# Substitutions in a minibinder against a fungal GCR1-like domain

The target is a transcription activator GCR1-like domain-containing protein from the leotiomyceta fungi, and the sequence used may be a single domain of it. All structures and outcomes described here are computed predictions, and none has been tested experimentally.

Target sequence: MAANILSQYSGFQHDPNAPILEEFQRLAALRGWKAGSKRYKTTLRTCLQAESRELFRSDGRLDALQQLCRDVGVHPTPETITSCRKALQNVNVNIIDLIDSRRCGSAVETFRTRVALRNYSKMQGKIYPKQWAKSDDAIRNLLIRMW

Starting binder, 94 residues: NEHLNKEQGERLVERLRERIENSGEKVDIERLLEKIRELNERGVGAVEMKKEFKKIVKESGVSESLQKRLISVLMAFLYKYLVLPAEILAALAQ

Co-folded model of the target and the binder:
């Protein structure tokens, strides 16, 4: 596993169990990066990509897709890559919540509609940057629903 | 749906308990959860629920990080279970 990007900044004591956006905001404040700046956005994207690497590498890995299904409450767990992708296709879940769930092991809430997911995501400031992915089709579908 | 019903409120309390226990923070968890349960039983709307919930969590003495996690759980429940008209959504956004 690659080193945690947030742990690489001298003078920043990263809490790996804290919500990722809160840790990033603490780092940005320490380094003087203004919200909305190119440095802020680029570093945030890199940070979120690093923290979501396992999610994005689920393509072609049955065990990883099965775990994602369990994480979002798909039961019973599908037995094939294709069925996992189909089951995830219409799931409305915030990807940053999934990242944080992996960080502390908590279940995540899913939403009945894409609109509810978007409203929640905007209100909580939990928007994953769009400029990331040659990613796994399952993860891409989850990201598109949030946007 | 104007507020969380009793069953939804108990599910909220259960999810909050999980978050607090996973945090490892030392807090009187039963007192905090009782205040949240009592708040839900009053049947207040989403805007007032958010406001009073934030006050209860802040006064419990948990860290600012845990406060944000617990508020996020509440917001997920409000958006999951309630039909929120545009004026309420705007008020929740502040």
């Amino acid at each position: 596993m690659a080193a945690n990007i947030l742990s690489q900044y001298s003078g920043f004591q990263h809490d790996p169990n804290a919500p990722i956006l809160e840790e990033f905001q603490r780092l940005a404040a320490l380094r003087g990066w203004k919200a909305g700046s190119k440095r802020y956005k680029t570093t945030l994207r890199t940070c979120l990509q690093a923290e979501s690497r396992e999610l994005f590498r689920s393509d072609g890995r049955l065990d990883a897709l099965q775990q994602l299904c369990r994480d979002v409450g798909v039961h019973p767990t599908p037995e094939t890559i294709t069925s996992c992708r189909k089951a995830l296709q219409n799931v409305n879940v915030n990807i940053i919540d999934l990242i944080d769930s992996r960080r502390c092991g908590s279940a995540v809430e899913t939403f009945r509609t894409r609109v509810a997911l978007r409203n929640y995501s905007k209100m909580q400031g939990k928007i994953y940057p769009k400029q990331w992915a040659k990613s796994d089709d399952a993860i891409r579908n989850l990201l598109i629903r949030m946007w | 749906n104007e507020h969380l019903n009793k069953e939804q409120g108990e599910r909220l309390v259960e999810r909050l308990r999980e978050r607090i226990e996973n945090s490892g923070e030392k807090v009187d968890i039963e007192r905090l959860l009782e205040k949240i349960r009592e708040l839900n039983e009053r049947g207040v709307g989403a805007v007032e629920m958010k406001k009073e919930f934030k006050k209860i969590v802040k006064e419990s003495g948990v860290s600012e990080s845990l406060q944000k996690r617990l508020i996020s759980v509440l917001m997920a429940f409000l958006y999951k279970y309630l039909v929120l008209p545009a004026e309420i959504l705007a008020a929740l956004a502040q």

The site on the target combines helical residues, including E22, N119, Y120, M123 and Q124, with loop residues, including P19, S106, E109, T110, F111 and K126. The starting binder lays helix 4 across this surface, while helix 1 reaches the loop around target S106 and helix 5 sits by target N119 and M123. Each mutant is made from the best design so far and compared with it.

## A76P

With A76P, the binder is expected to bind less tightly. Binder A76, in helix 4, rests against target E109 and Y120, whereas the proline mutant cannot be placed reliably on the target. Proline lacks a backbone amide hydrogen and may distort the helix. Alanine stays.

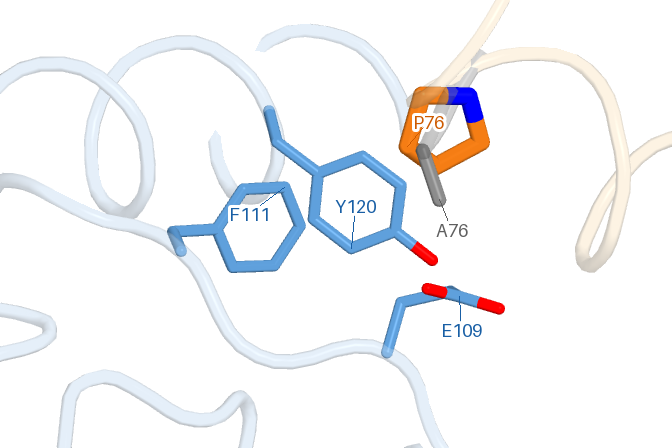
A76P laid onto the earlier design's pose near target E109, F111 and Y120, with the old side chain gray, the new one orange and target residues blue. Here and below, any dashes link polar atoms that lie close in one sampled model; only those that persist from model to model count as bonds in the text.

## M75L

If M75L is engineered into this binder, the target is predicted to find it a looser partner. Binder M75, also in helix 4, lies against target Q124, and with leucine the binding arrangement becomes uncertain. Leucine is similarly hydrophobic but shorter and branched, so shape or reach may be the problem. Methionine is kept.

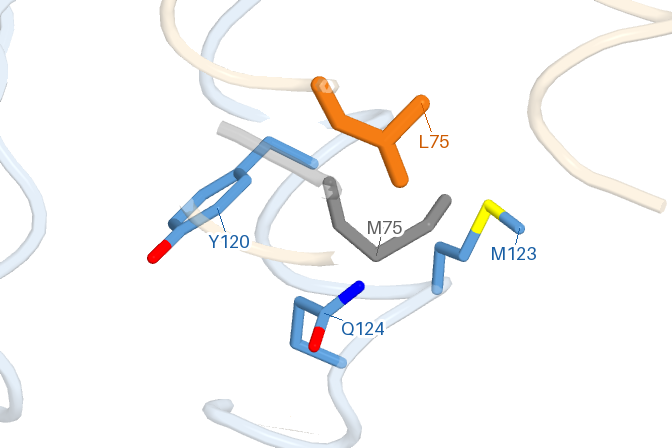
M75L with target Y120, M123 and Q124.

## A76Y

For A76Y, predicted binding to the target is lower. Alanine's contacts with target E109 and Y120 give way to a complex with no dependable geometry. A phenol ring probably needs more room than this closely apposed face of helix 4 allows, and the substitution is dropped.

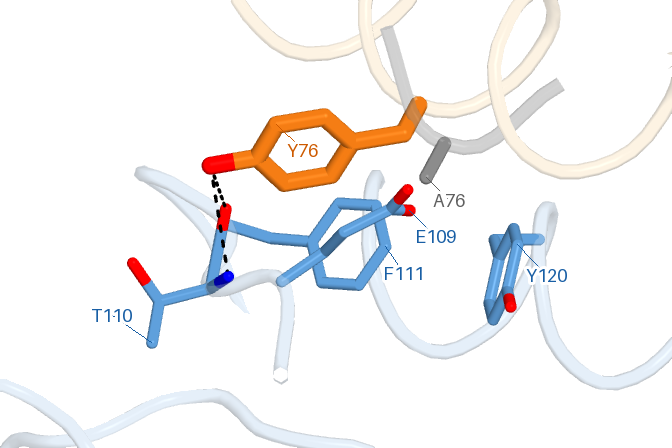
A76Y with target E109, T110, F111 and Y120.

## L16V

If we introduce L16V, what we expect to see is tighter binding. Neither leucine nor valine at this helix 1 position makes lasting contact with the target, but binder K80 gains a hydrogen bond to the backbone of target T110. The smaller side chain may act indirectly, by changing how the binder's helices settle together. L16V is carried forward.

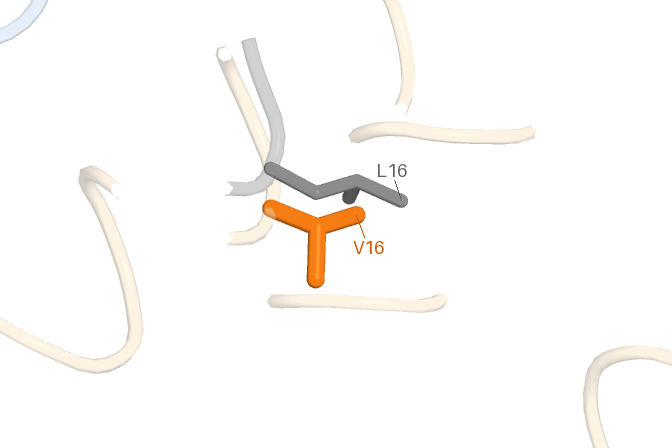
L16V, with no target residue close enough to be drawn.

## L70F

The bottom line on L70F is improved binding in the prediction. This helix 4 position has no persistent target contact before or after, although binder M75 now also lies against target Y120. The larger ring may adjust packing within the binder and so the seating of the helix. The best design so far becomes L16V/L70F.

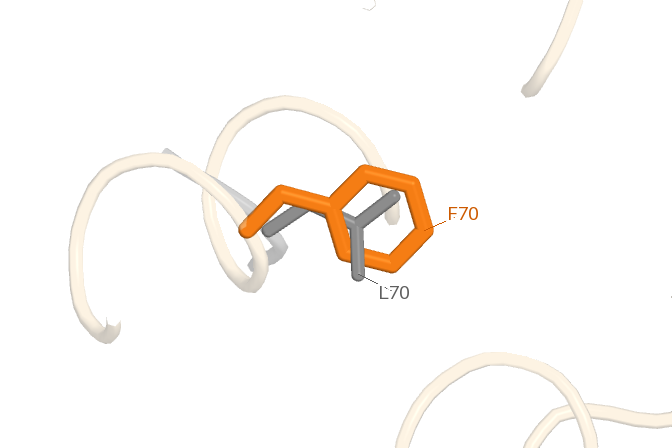
L70F, with no target residue near enough to be shown.

## R69M

In mutant R69M, modelled target binding is greatly diminished. Binder R69, in helix 4, lies along target P19 and E22 and forms a salt bridge with the latter. The methionine mutant has no well-defined placement. Methionine retains a long side chain but loses the polar tip, which may leave the target's carboxylate without a suitable partner. Arginine stays.

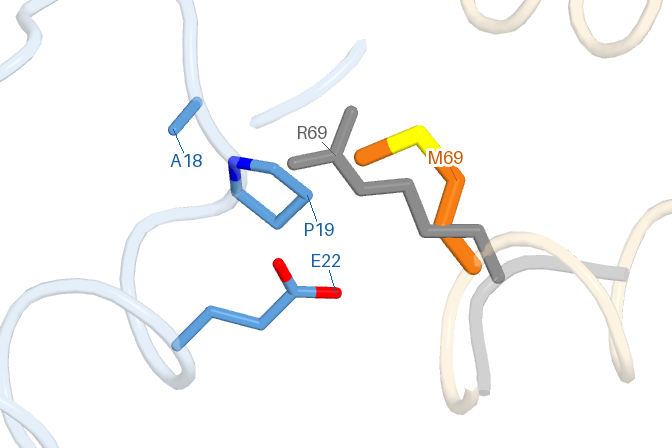
R69M laid onto the earlier design's pose near target A18, P19 and E22.

## M75W

With M75W, the binder is expected to bind far less tightly. Binder M75 now contacts target Y120 and Q124, but tryptophan leaves the docking unresolved. Its broad double ring is probably too large for the space beside these residues, and it is not adopted.

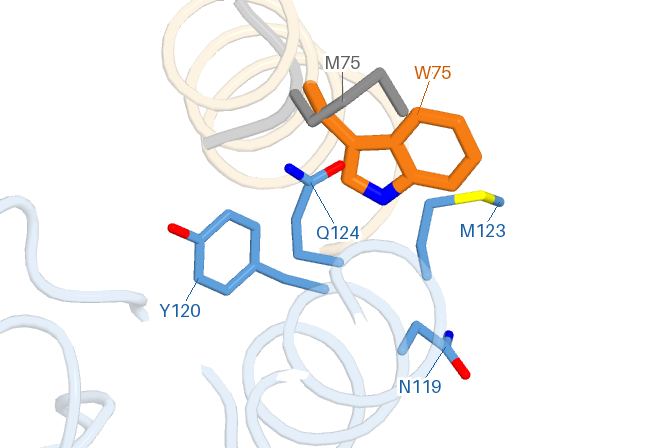
M75W laid onto the earlier design's pose near target N119, Y120, M123 and Q124.

## A76Q

If A76Q is engineered into this binder, the target is predicted to find it a much looser partner. Binder A76 is nestled among target E109, F111 and Y120, and no trustworthy complex emerges with glutamine. Glutamine suits helices, so crowding or burial of its amide is the likelier cause. Together with proline and tyrosine, it suggests a need for a small, helix-friendly residue. Alanine is retained.

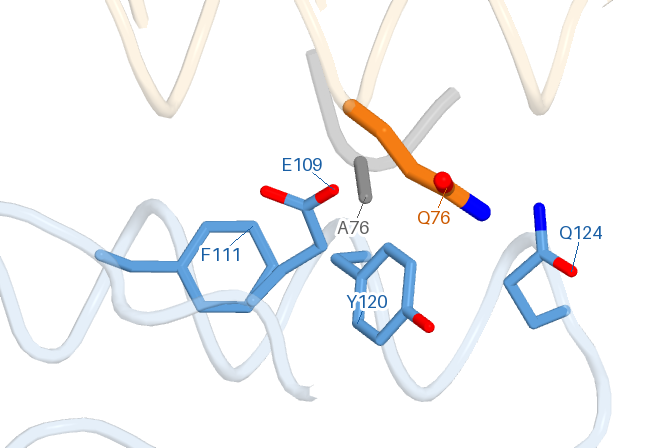
A76Q with target E109, F111, Y120 and Q124.

## L89A

For L89A, predicted binding is much lower. Binder L89, in helix 5, only grazes target N119 and M123, yet the alanine mutant has no reliable position on the target. Such light contact does not explain so large a loss, and leucine may also help hold helix 5 in place. It is kept.

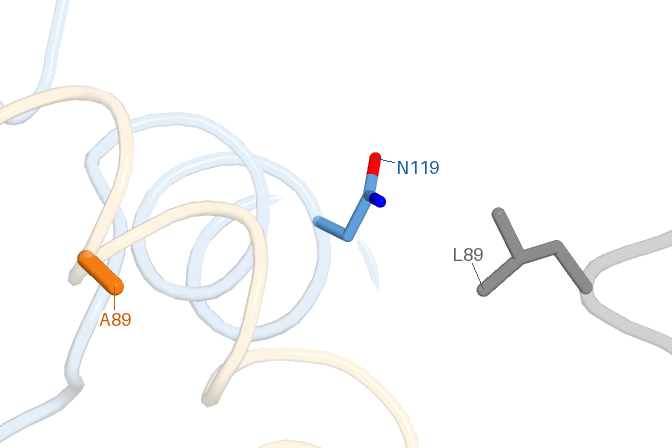
L89A laid onto the earlier design's pose near target N119.

## K80F

If we introduce K80F, what we expect to see is much looser binding. Binder K80, in helix 4, forms a salt bridge with target E109, hydrogen-bonds to the T110 backbone and leans on F111. With phenylalanine, the binding mode is uncertain. A ring could in principle pack against F111, but it cannot replace the charged amine that complements this loop. Lysine stays.

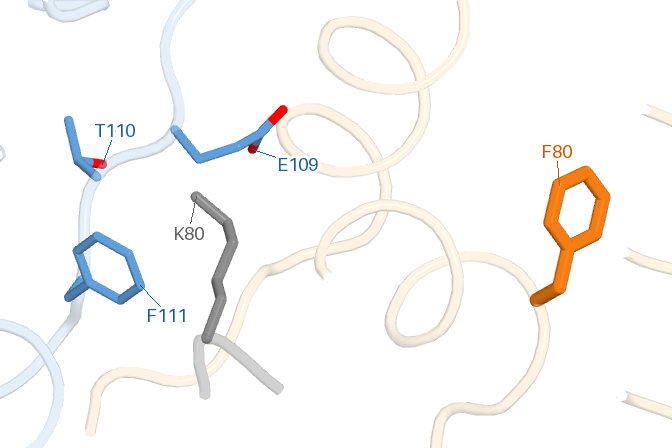
K80F laid onto the earlier design's pose near target E109, T110 and F111.

## I29K/Y79F

The bottom line on I29K/Y79F is greatly improved predicted binding. Binder position 29, in helix 2, makes no sustained target contact as either residue. In helix 4, F79 keeps tyrosine's contacts with target F111, N119 and Y120 and adds M123, which binder M75 and L92 now also meet. Hydrogen bonds from binder N22 to target S106 and from binder S72 to target Y120 are lost, as is the contact of binder A76 with target F111.

Removing the hydroxyl may suit this largely hydrophobic patch, while lysine may be more favorable on the binder's surface. Neither substitution is tested alone, so the gain cannot be assigned to one. Both are carried forward.

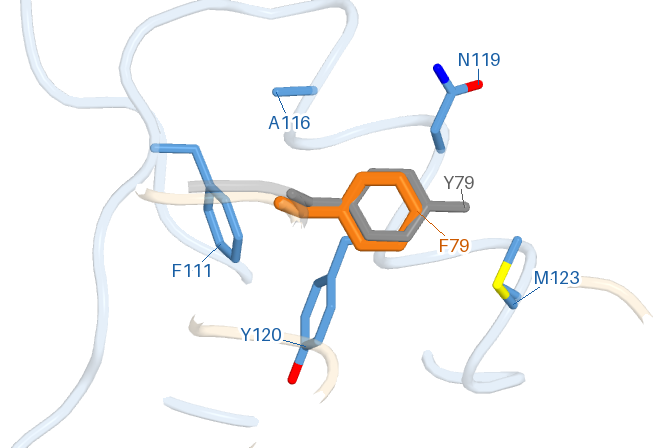
Y79F with target F111, A116, N119, Y120 and M123.

## N22V

In mutant N22V, modelled target binding is essentially preserved. Binder N22, in helix 1, brushes target C104 and S106, and valine is just as lightly engaged with target N17 and C104. With its hydrogen bond already gone, this peripheral asparagine seems to have little to lose. The best design so far is unchanged.

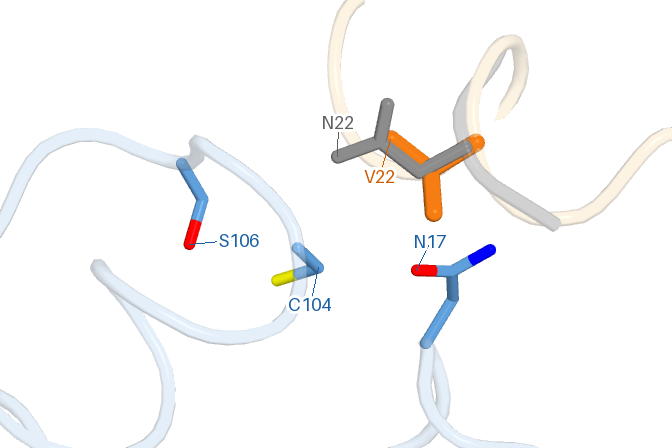
N22V with target N17, C104 and S106.

## R69Q

With R69Q, the binder is expected to bind about as tightly. Glutamine still lies against target P19 but gives up arginine's packing and salt bridge with target E22. Binder R19 and N22 gain hydrogen bonds to target S106, and binder S72 trades its bond to target Q124 for one to Y120.

The salt bridge thus appears dispensable here, perhaps offset by the new bonds. The contrast with methionine suggests that polarity matters more than charge, although the two are tested in different backgrounds. Arginine is retained.

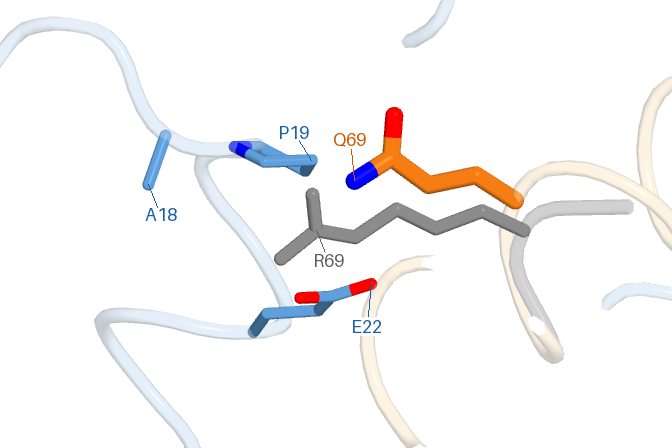
R69Q with target A18, P19 and E22.

## A93P

If A93P is engineered into this binder, the target is predicted to find it a far looser partner. Binder A93, at the end of helix 5, just reaches target M123, whereas proline sits against target K122. Binder R69 no longer packs against target E22, and binder K80 exchanges a hydrogen bond to target T110 for packing. Binder S72 regains its bond to target Y120, and binder A76 again meets target F111.

These mixed changes do not clearly account for the loss, though proline may disturb the helix end and shift the binder. Alanine stays.

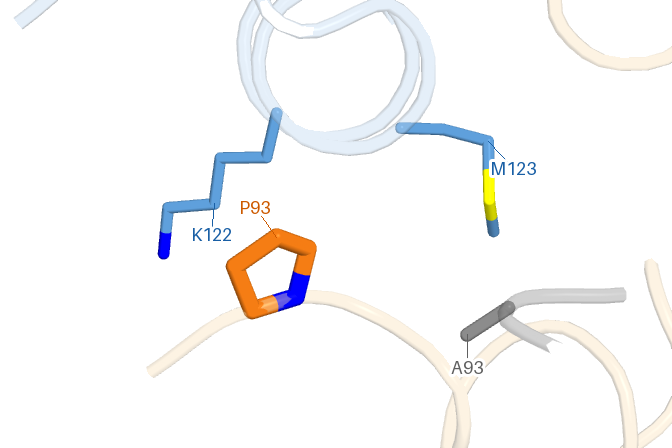
A93P near target K122 and M123, with the old binder laid onto the new pose.

## M75F

For M75F, predicted binding is roughly steady. Phenylalanine keeps methionine's contacts with target M123 and Q124 and adds Y120, without evident benefit. A single flat ring may offer the reach that leucine lacks without tryptophan's bulk, although those mutants have earlier backgrounds. Methionine is kept.

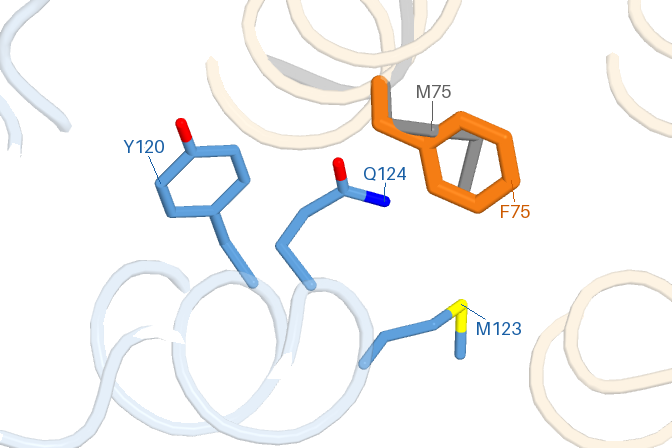
M75F with target Y120, M123 and Q124.

## The resulting design

The best design overall is L16V/I29K/L70F/Y79F. It is predicted to bind far better than the starting binder, and its interface is modelled with confidence.

Final binder: NEHLNKEQGERLVERVRERIENSGEKVDKERLLEKIRELNERGVGAVEMKKEFKKIVKESGVSESLQKRFISVLMAFLFKYLVLPAEILAALAQ

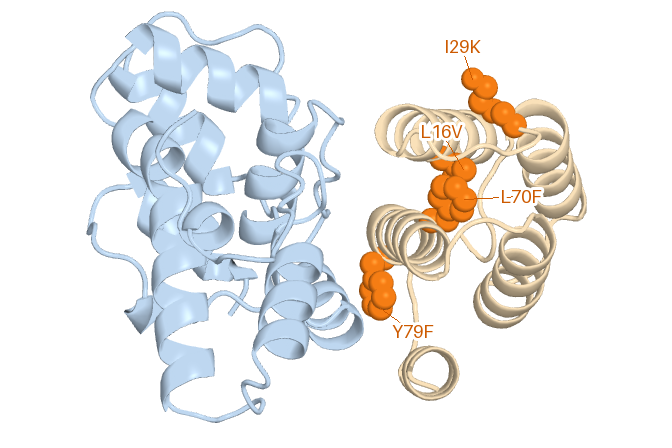
The final complex, with the target pale blue, the binder pale orange and the side chains that differ from the start as orange spheres.

## What this target wants from a binder

The predictions favor an interface carried by binder helix 4. At its center are a small A76 against target E109 and Y120, and an aromatic F79 against target F111, N119, Y120 and M123. Position 75 suits methionine or phenylalanine, and binder L92 adds hydrophobic contact with target M123.

Polar residues surround this center. Binder K80 and R15 form salt bridges with target E109, K80 also hydrogen-bonds to target T110, and binder S72 bonds to target Q124 and K126. Position 69, facing target P19 and E22, accepts arginine or glutamine. Residues without direct target contact also count, with valine favored at binder position 16 and phenylalanine at 70, while K29 is supported only together with F79.

The predictions disfavor bulk at binder position 76, proline at 76 or 93, leucine or tryptophan at 75, methionine at 69, phenylalanine at 80 and shortening L89 to alanine.